# Shaping a minibinder for Legionella IcmL

The target is the type IV secretion protein IcmL from Legionella.

Target sequence: MKSLIKNLLFIVVFSINSSALYAANGNTRVIQWAQQTLMETLSVSYTSKPQDFVTVRKNYSLNAWSGITGFLGGNMQSIREKQLTLHPVLLPDTQILSTGLYSGMSYWIIRQSVAIDELNTKLTFTLTILGRSGAAGSPYIVQSLNILLNAL

Starting minibinder sequence: MSEYDFEDLGDFTEYRPELNSPNPTPEILEEQIKITEEYYKYYKEEYEKLKEKGDNSEEAIKYLKDLLDWLEQSIYDDKVAKKQYEEKKAKQ

Backbone model:
């Protein structure tokens, strides 16, 4: 079901008038990608295995992946003991803090909060996202991230 | 037999906030490359040991191969990014 939605989104983007859409799509595309990446990463259950994350892991540098999986690993005992299935919720606070070009590489610094009621936790991410060129599997990468934790 | 869950991922995921800056510098990227190369070397050895024994699940072997491919791509991406940041800094 999620792959059908992603495929439909790519098809729609390629079918739309490109001139007006370039101006509107630049930040919208990277925001949607970042949000989907976070949601795929944080939708963890007590039955989750490392193999379930091989695809979404490709969206992260090692350091960024270590940061977000360090958070999840610290919670896995509780998730297993209580047999939780996490239902992350994007908060309506998405903000581009900075964007530009470094030597032909597009970058975005994006703030996004996610609430996870099962853990009584709000995560506020600051993501540094770089554009990729060529045949890489994703048009973007989370190069770095920072996580601020708060109780809900 | 290799078991890879979030607890195993946590074993190599010591979070280092000084490396995880939203504005990476060439120095931060160089250190990330070094760390990634160390993980690649470690998991390459584990992968070769697993293949040589011949009695491990194909799922575990595939997981390690996919991990090595991802680490190799990560090293390449970081090297490209570092070079581009160095070039931008030199042009200012």
């Amino acid at each position: 079901m999620k792959s059908l939605i992603k495929n439909l989104l790519f098809i729609v983007v390629f079918s739309i008038n490109s001139s007006a859409l370039y101006a509107a799509n630049g930040n919208t595309r990277v925001i949607q990608w970042a949000q989907q990446t976070l949601m795929e990463t944080l939708s963890v259950s007590y039955t989750s295995k490392p193999q379930d994350f091989v695809t979404v892991r490709k969206n992260y540098s090692l350091n960024a992946w270590s940061g977000i999986t360090g958070f999840l690993g610290g919670n896995m005992q509780s998730i297993r003991e209580k047999q939780l299935t996490l239902h992350p919720v994007l908060l309506p606070d998405t903000q581009i803090l900075s964007t530009g070009l470094y030597s032909g590489m597009s970058y975005w610094i994006i703030r996004q909060s996610v609430a996870i009621d099962e853990l009584n936790t709000k995560l506020t991410f600051t993501l540094t996202i770089l554009g990729r060129s060529g045949a890489a599997g994703s048009p973007y990468i989370v190069q770095s991230l920072n996580i601020l934790l708060n109780a809900l | 037999m290799s078991e890879y869950d979030f607890e195993d991922l946590g074993d190599f995921t010591e979070y280092r906030p000084e490396l995880n800056s939203p504005n990476p510098t060439p120095e931060i990227l160089e250190e990330q490359i070094k760390i990634t190369e160390e993980y690649y070397k470690y998991y390459k050895e584990e992968y070769e040991k697993l293949k040589e024994k011949g009695d491990n699940s194909e799922e575990a072997i595939k997981y390690l191969k996919d991990l090595l491919d991802w680490l190799e791509q990560s090293i390449y991406d970081d090297k490209v990014a570092k070079k581009q940041y160095e070039e931008k800094k030199a042009k200012q």

All structures here are computed models, and every binding outcome is a prediction drawn from them, not a measurement.

## The binder's helices and long loop

The first candidate changes binder Glu7 to Asp in helix 1 and Ile35 to Gln in helix 2. With both applied, predicted binding is maintained. The shorter Asp7 keeps the negative charge and the salt bridge to target Arg80, while Gln35 rests against target Leu62, which isoleucine only grazed. The starting design remains the template, the best design so far, on which the next candidate is built.

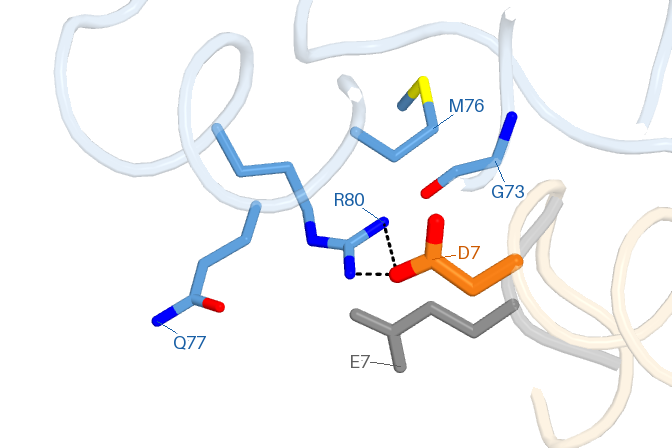
Glu7 to Asp, with the old side chain gray, the new one orange, and target residues including Met76 and Arg80 blue. Here and below, any dashes link polar atoms that lie close in one sampled model; some don't hold up in repeat predictions, and the text doesn't count them.

The computed verdict on Ala81 to Leu with Tyr85 to Leu, both in helix 3, is essentially unchanged binding. Position 81 trades target Met105 for Tyr102, and Leu85 meets Tyr102 as the tyrosine did. This looks like an even exchange of hydrophobic contacts, and neither substitution is kept.

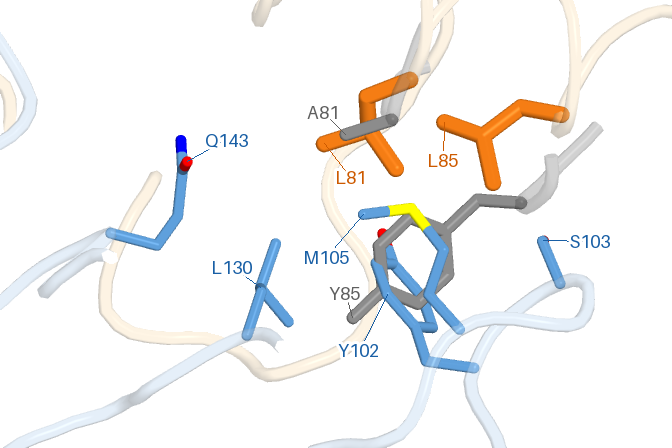
Ala81 to Leu and Tyr85 to Leu beside target Tyr102, Met105 and Leu130.

For the binder carrying the loop substitutions Thr13 to Gly and Tyr15 to Phe, modelled association is on par with the template. Glycine, lacking a side chain, gives up most of the contact with target Ser66, while Phe15 stays against target Gly67 and adds Asn63. Binder Phe12 also reaches target Trp65, and the backbone of binder Arg16 hydrogen-bonds to Asn63. Gains and losses may cancel, and the template stands.

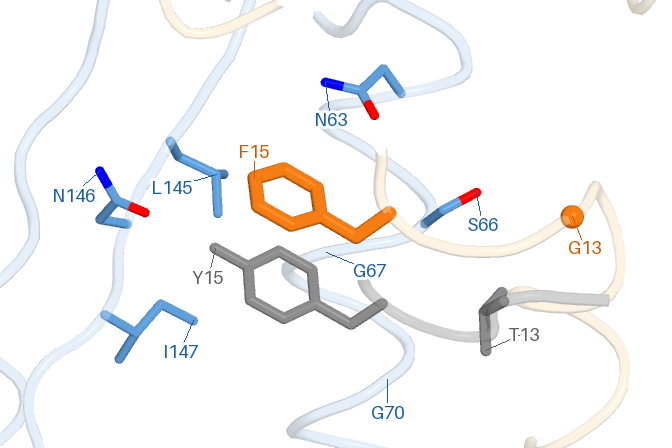
Tyr15 to Phe and Thr13 to Gly near target Asn63, Ser66 and Gly67.

## Across the target's strands and helices

Pro24 to Tyr in the loop comes with Asp66 to Trp in helix 3, and the predicted effect is strongly unfavorable. In the template, Pro24 skims target Gln143 and Asp66 lies against target Val54. The larger rings may not fit, but this candidate cannot be placed reliably on the target, so there are no new contacts to explain the result. It is dropped.

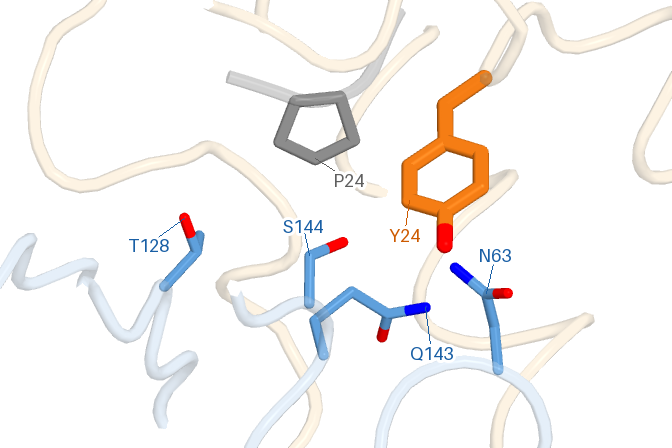
Pro24 to Tyr, laid onto the earlier design's pose, near target Thr128, Gln143 and Ser144.

With Ala81 to Leu and Gln84 to Lys in helix 3, engagement with the target is predicted to strengthen. Leu81 keeps alanine's contact with target Met105 and extends to Leu130, a hydrophobic pair on the strands that suits leucine. Lys84 also stays against Met105 and adds backbone-mediated hydrogen bonds with target Ser103, although binder Ser21 loses its backbone bond to target Ser144. Leu81 brought no gain earlier alongside Leu85, so neither substitution can take sole credit. The pair becomes the new template.

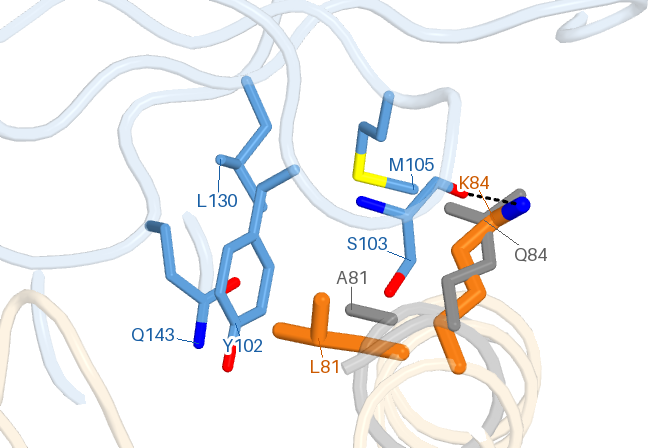
Gln84 to Lys and Ala81 to Leu with target Ser103, Met105 and Leu130.

The candidate with Pro22 to Thr in the loop and Leu67 to Asp in helix 3 is expected to bind far less tightly than the template. Thr22 settles against target Ile109, and Asp67 forms a salt bridge with target Arg57, which leucine hardly reached. However, binder Tyr63 loses its hydrogen bond to that arginine, and binder Trp70 loses its bond to the backbone of target Tyr60. The new charge pair may come at the expense of a better arrangement. Neither change is kept.

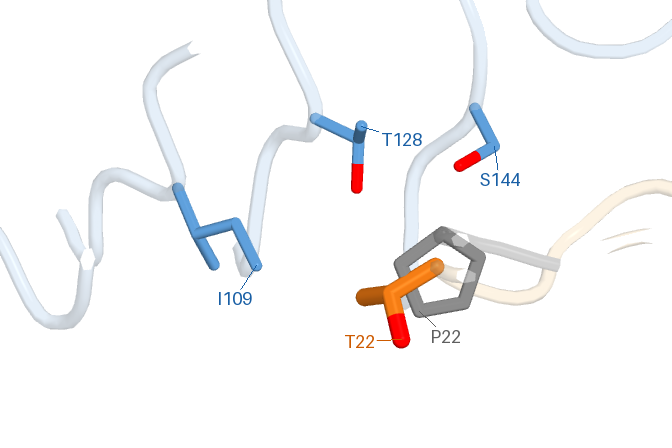
Pro22 to Thr beside target Ile109, Thr128 and Ser144.

With Tyr63 to Thr and Lys84 to Tyr applied in helix 3, predicted binding is sharply reduced. Tyr63 spreads across target Pro50, Gln51 and Val54 and hydrogen-bonds to Arg57, whereas the short threonine finds no lasting partner. Tyr84 lies against target Tyr102 and Met105 but forfeits the bonds with Ser103. Either loss could matter, and the template keeps Tyr63 and Lys84.

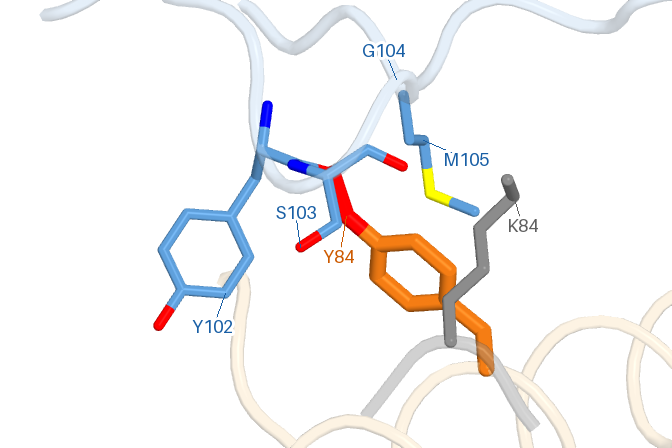
Lys84 to Tyr near target Tyr102, Ser103 and Met105.

The computed verdict on Pro22 to Trp in the loop with Lys88 to Tyr late in helix 3 is greatly reduced binding. In the template, Pro22 brushes target Ile109 and Thr128, and Lys88 leans on target Tyr102. The candidate yields no trustworthy complex, so crowding by tryptophan or a loosened loop is only a guess. Both changes are discarded.

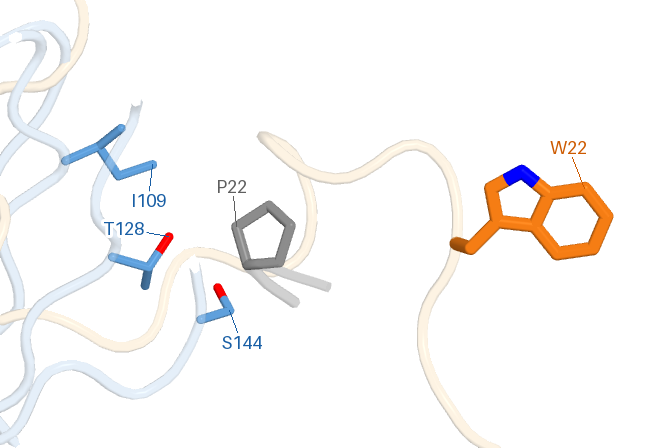
Pro22 to Trp, laid onto the earlier design's pose, with target Ile109, Thr128 and Ser144.

For the binder carrying Gln32 to Met in helix 2 and Asp66 to Val in helix 3, modelled association is heavily disfavored relative to the template. Met32 sits more firmly against target Asn63 than glutamine did, and Val66 retains the contact with target Val54. Elsewhere, binder Tyr15 loses its hydrogen bond to the backbone of target Leu145, and binder Glu59 leaves target Gln51. These changes do not readily explain so large a drop, though valine's poor fit in helices may contribute. The template stands.

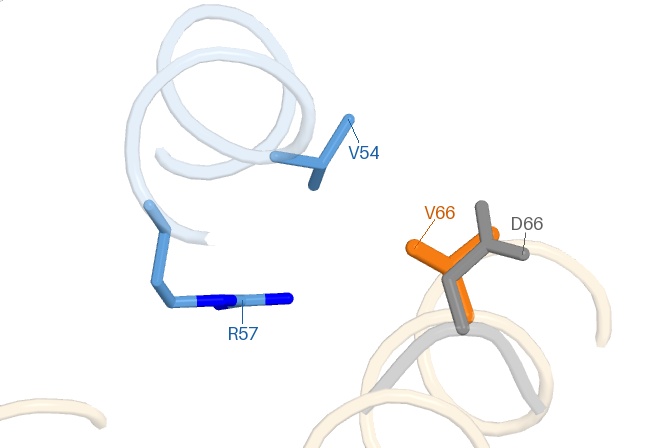
Asp66 to Val beside target Val54 and Arg57.

## The amino-terminal end and the wider binding face

Phe6 to Val and Glu7 to Trp, both in helix 1, have a roughly neutral predicted effect. Val6 still meets target Phe53. Glu7 only grazes target Gly73 in this template, while Trp7 covers a largely hydrophobic patch including target Val44, Phe53, Leu72 and Met76. A broader footprint does not guarantee a better design, and the pair is not adopted.

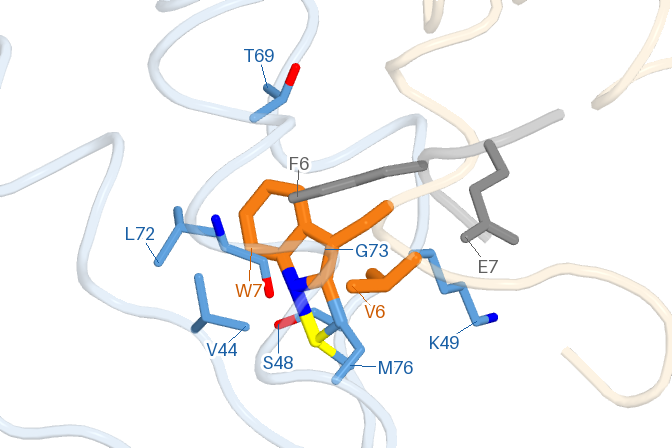
Glu7 to Trp and Phe6 to Val, with the old binder laid onto the new pose, near target Val44, Leu72 and Met76.

With Leu9 to Pro in helix 1 and Asn20 to Arg in the loop, engagement is predicted to weaken. Position 9 lets go of target Pro50, and Arg20 fails to reproduce asparagine's hydrogen bond to the backbone of target Leu145. The binder also shifts, and its Leu81 leaves target Met105. Proline may distort the helix, or arginine may be too long for its site. Neither is kept.

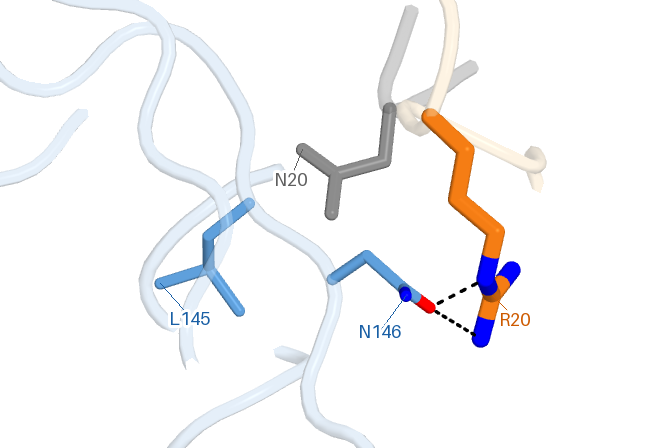
Asn20 to Arg, with the old binder laid onto the new pose, near target Leu145 and Asn146.

The candidate with Glu3 to Pro near the amino terminus and Asp77 to Pro in helix 3 is expected to bind much less tightly than the template. Position 3 loses only a glancing contact with target Lys49. Pro77 touches target Ile141 but cannot replace aspartate's salt bridge to target Arg132, and the binder moves on the target. Proline also lacks the backbone hydrogen that a helix relies on, so both lost charge and distortion are plausible causes. The candidate is dropped.

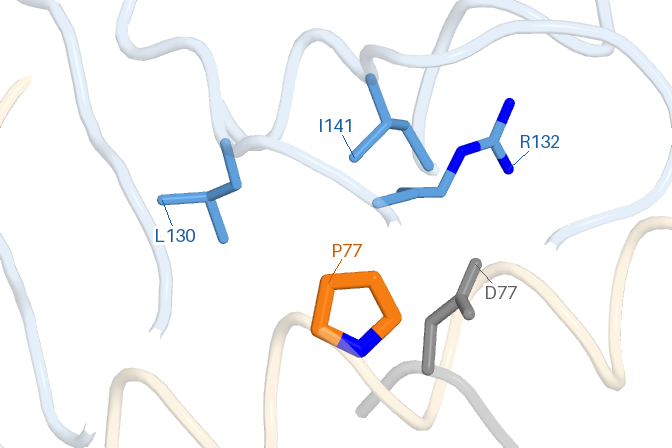
Asp77 to Pro with target Leu130, Arg132 and Ile141.

With Asp11 to Ser in helix 1 and Asn20 to Gln in the loop, predicted binding is maintained. Position 11 has no stable target partner either way. Unlike arginine, Gln20 preserves the hydrogen bond to the backbone of target Leu145, and it adds bonds to target Asn63, suggesting that either amide suits this spot. The template is unchanged.

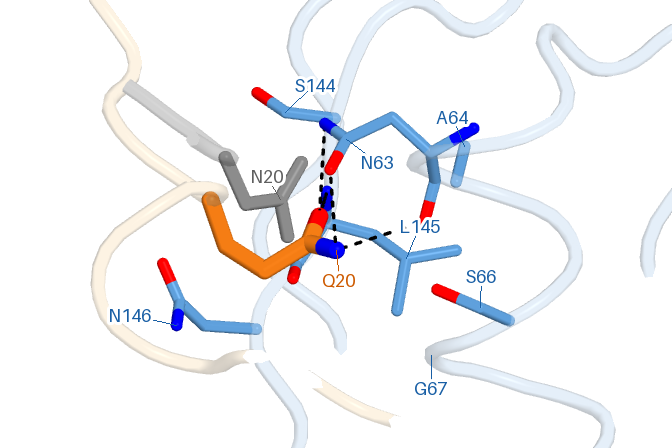
Asn20 to Gln among target Asn63, Ser144 and Leu145.

The computed verdict on Tyr4 to Phe, just before helix 1, with Asp11 to Phe is about the same binding. Either ring at position 4 rests on target Pro50, so the hydroxyl appears dispensable. Phe11 engages the target no more than aspartate did. Neither change is carried forward.

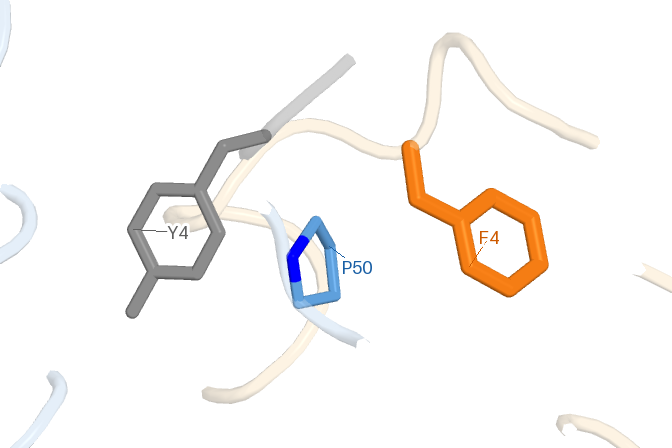
Tyr4 to Phe beside target Pro50, with the old binder laid onto the new pose.

For the binder carrying Glu3 to Asp and, in helix 1, Gly10 to Ser, modelled association is level with the template. Asp3 loses the faint contact with target Lys49, and Ser10, like glycine, only skims target Thr69. Binder Leu9 slips off target Pro50 at no evident cost, suggesting that this edge contributes little. The template stays.

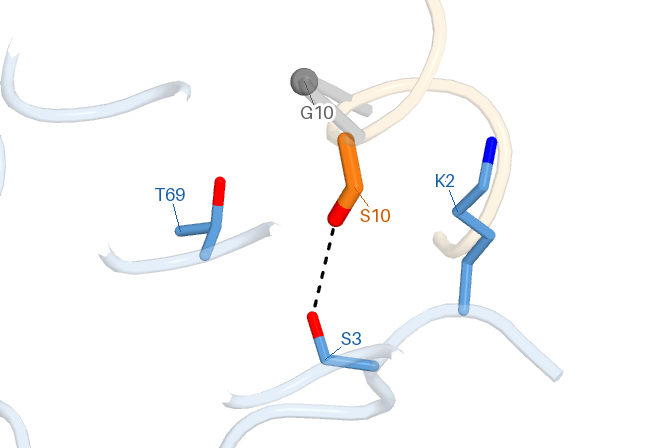
Gly10 to Ser with target Lys2, Ser3 and Thr69.

## Around target Lys58, Leu62 and Asn63

Asp66 to Glu and Trp70 to Phe, a turn apart in helix 3, have a favorable predicted effect. Glu66 keeps the contact with target Val54 and, one carbon longer, reaches target Lys58 to form a salt bridge, while its backbone hydrogen-bonds to target Arg57. Phe70 gives up tryptophan's hydrogen bonds to the target backbone but nestles among the same residues, Arg57, Lys58, Leu62 and Trp65. Nearby, binder Gln73 gains a bond to the Lys58 backbone. The added polar contacts and preserved aromatic packing plausibly explain the gain, though neither substitution is tested alone. Both enter the template.

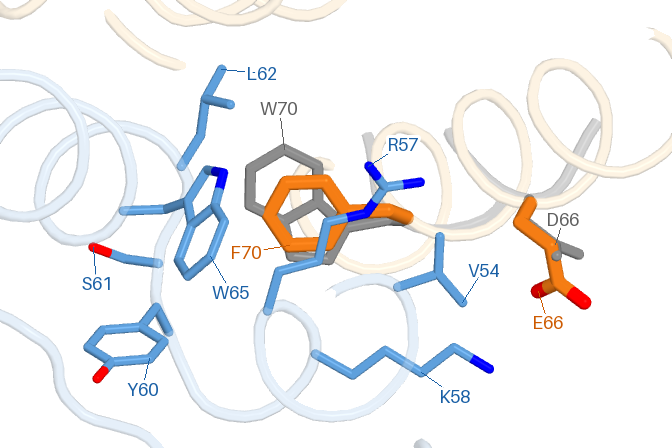
Trp70 to Phe and Asp66 to Glu with target Val54, Arg57, Lys58, Leu62 and Trp65.

With Ser21 to Pro in the loop and Tyr39 to Lys in helix 2, engagement is predicted to fade markedly. Both original residues make only light contact: Pro21 still brushes target Ser144, while Lys39 loses touch with target Leu62. The larger changes lie along the binder's loop, where Thr13 leaves target Leu62, and Tyr15 and Arg16 release target Asn63 as Leu19 and Asn20 take it up. Proline may force the loop into a less useful shape, though Lys39 could also contribute. The pair is discarded.

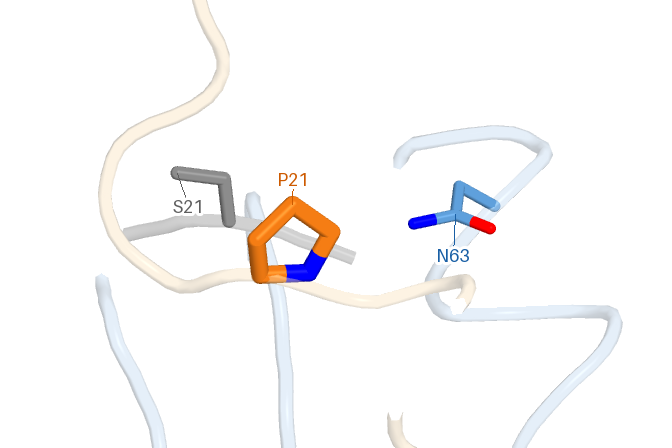
Ser21 to Pro with target Asn63.

## What the IcmL surface asks of a binder

The best design overall carries Asp66 to Glu, Trp70 to Phe, Ala81 to Leu and Gln84 to Lys. It is predicted to bind far better than the starting design, with a confidently modelled interface.

Final sequence: MSEYDFEDLGDFTEYRPELNSPNPTPEILEEQIKITEEYYKYYKEEYEKLKEKGDNSEEAIKYLKELLDFLEQSIYDDKVLKKKYEEKKAKQ

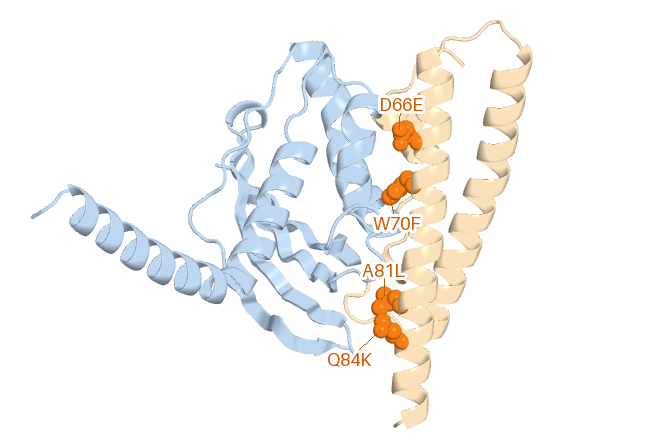
The whole final complex, with the target pale blue, the binder pale orange, and side chains that differ from the start as orange spheres.

The predictions favor an interface carried by binder helix 3. Facing the target's helices, they favor tyrosine at position 63 to cover Pro50, Gln51 and Val54 and bond to Arg57, an acid at 66 long enough to reach Lys58, and an aromatic ring at 70 against Leu62 and Trp65. Farther along, they favor an acid at 77 for target Arg132, and leucine at 81 against target Met105 and Leu130 together with lysine at 84 beside target Ser103.

The binder's loop appears to support this through an aromatic ring at 15 near target Asn63 and Gly67, and an amide at 20 for the backbone of target Leu145. Binder positions 4, 6, 7, 10 and 11 tolerate the changes tried without predicted gain.

Because substitutions come in pairs, the cautions are inferences. The predictions disfavor candidates that put proline in a helix, shrink Tyr63, place valine or tryptophan at 66 or aspartate at 67, or remodel the loop at 21, 22 or 24.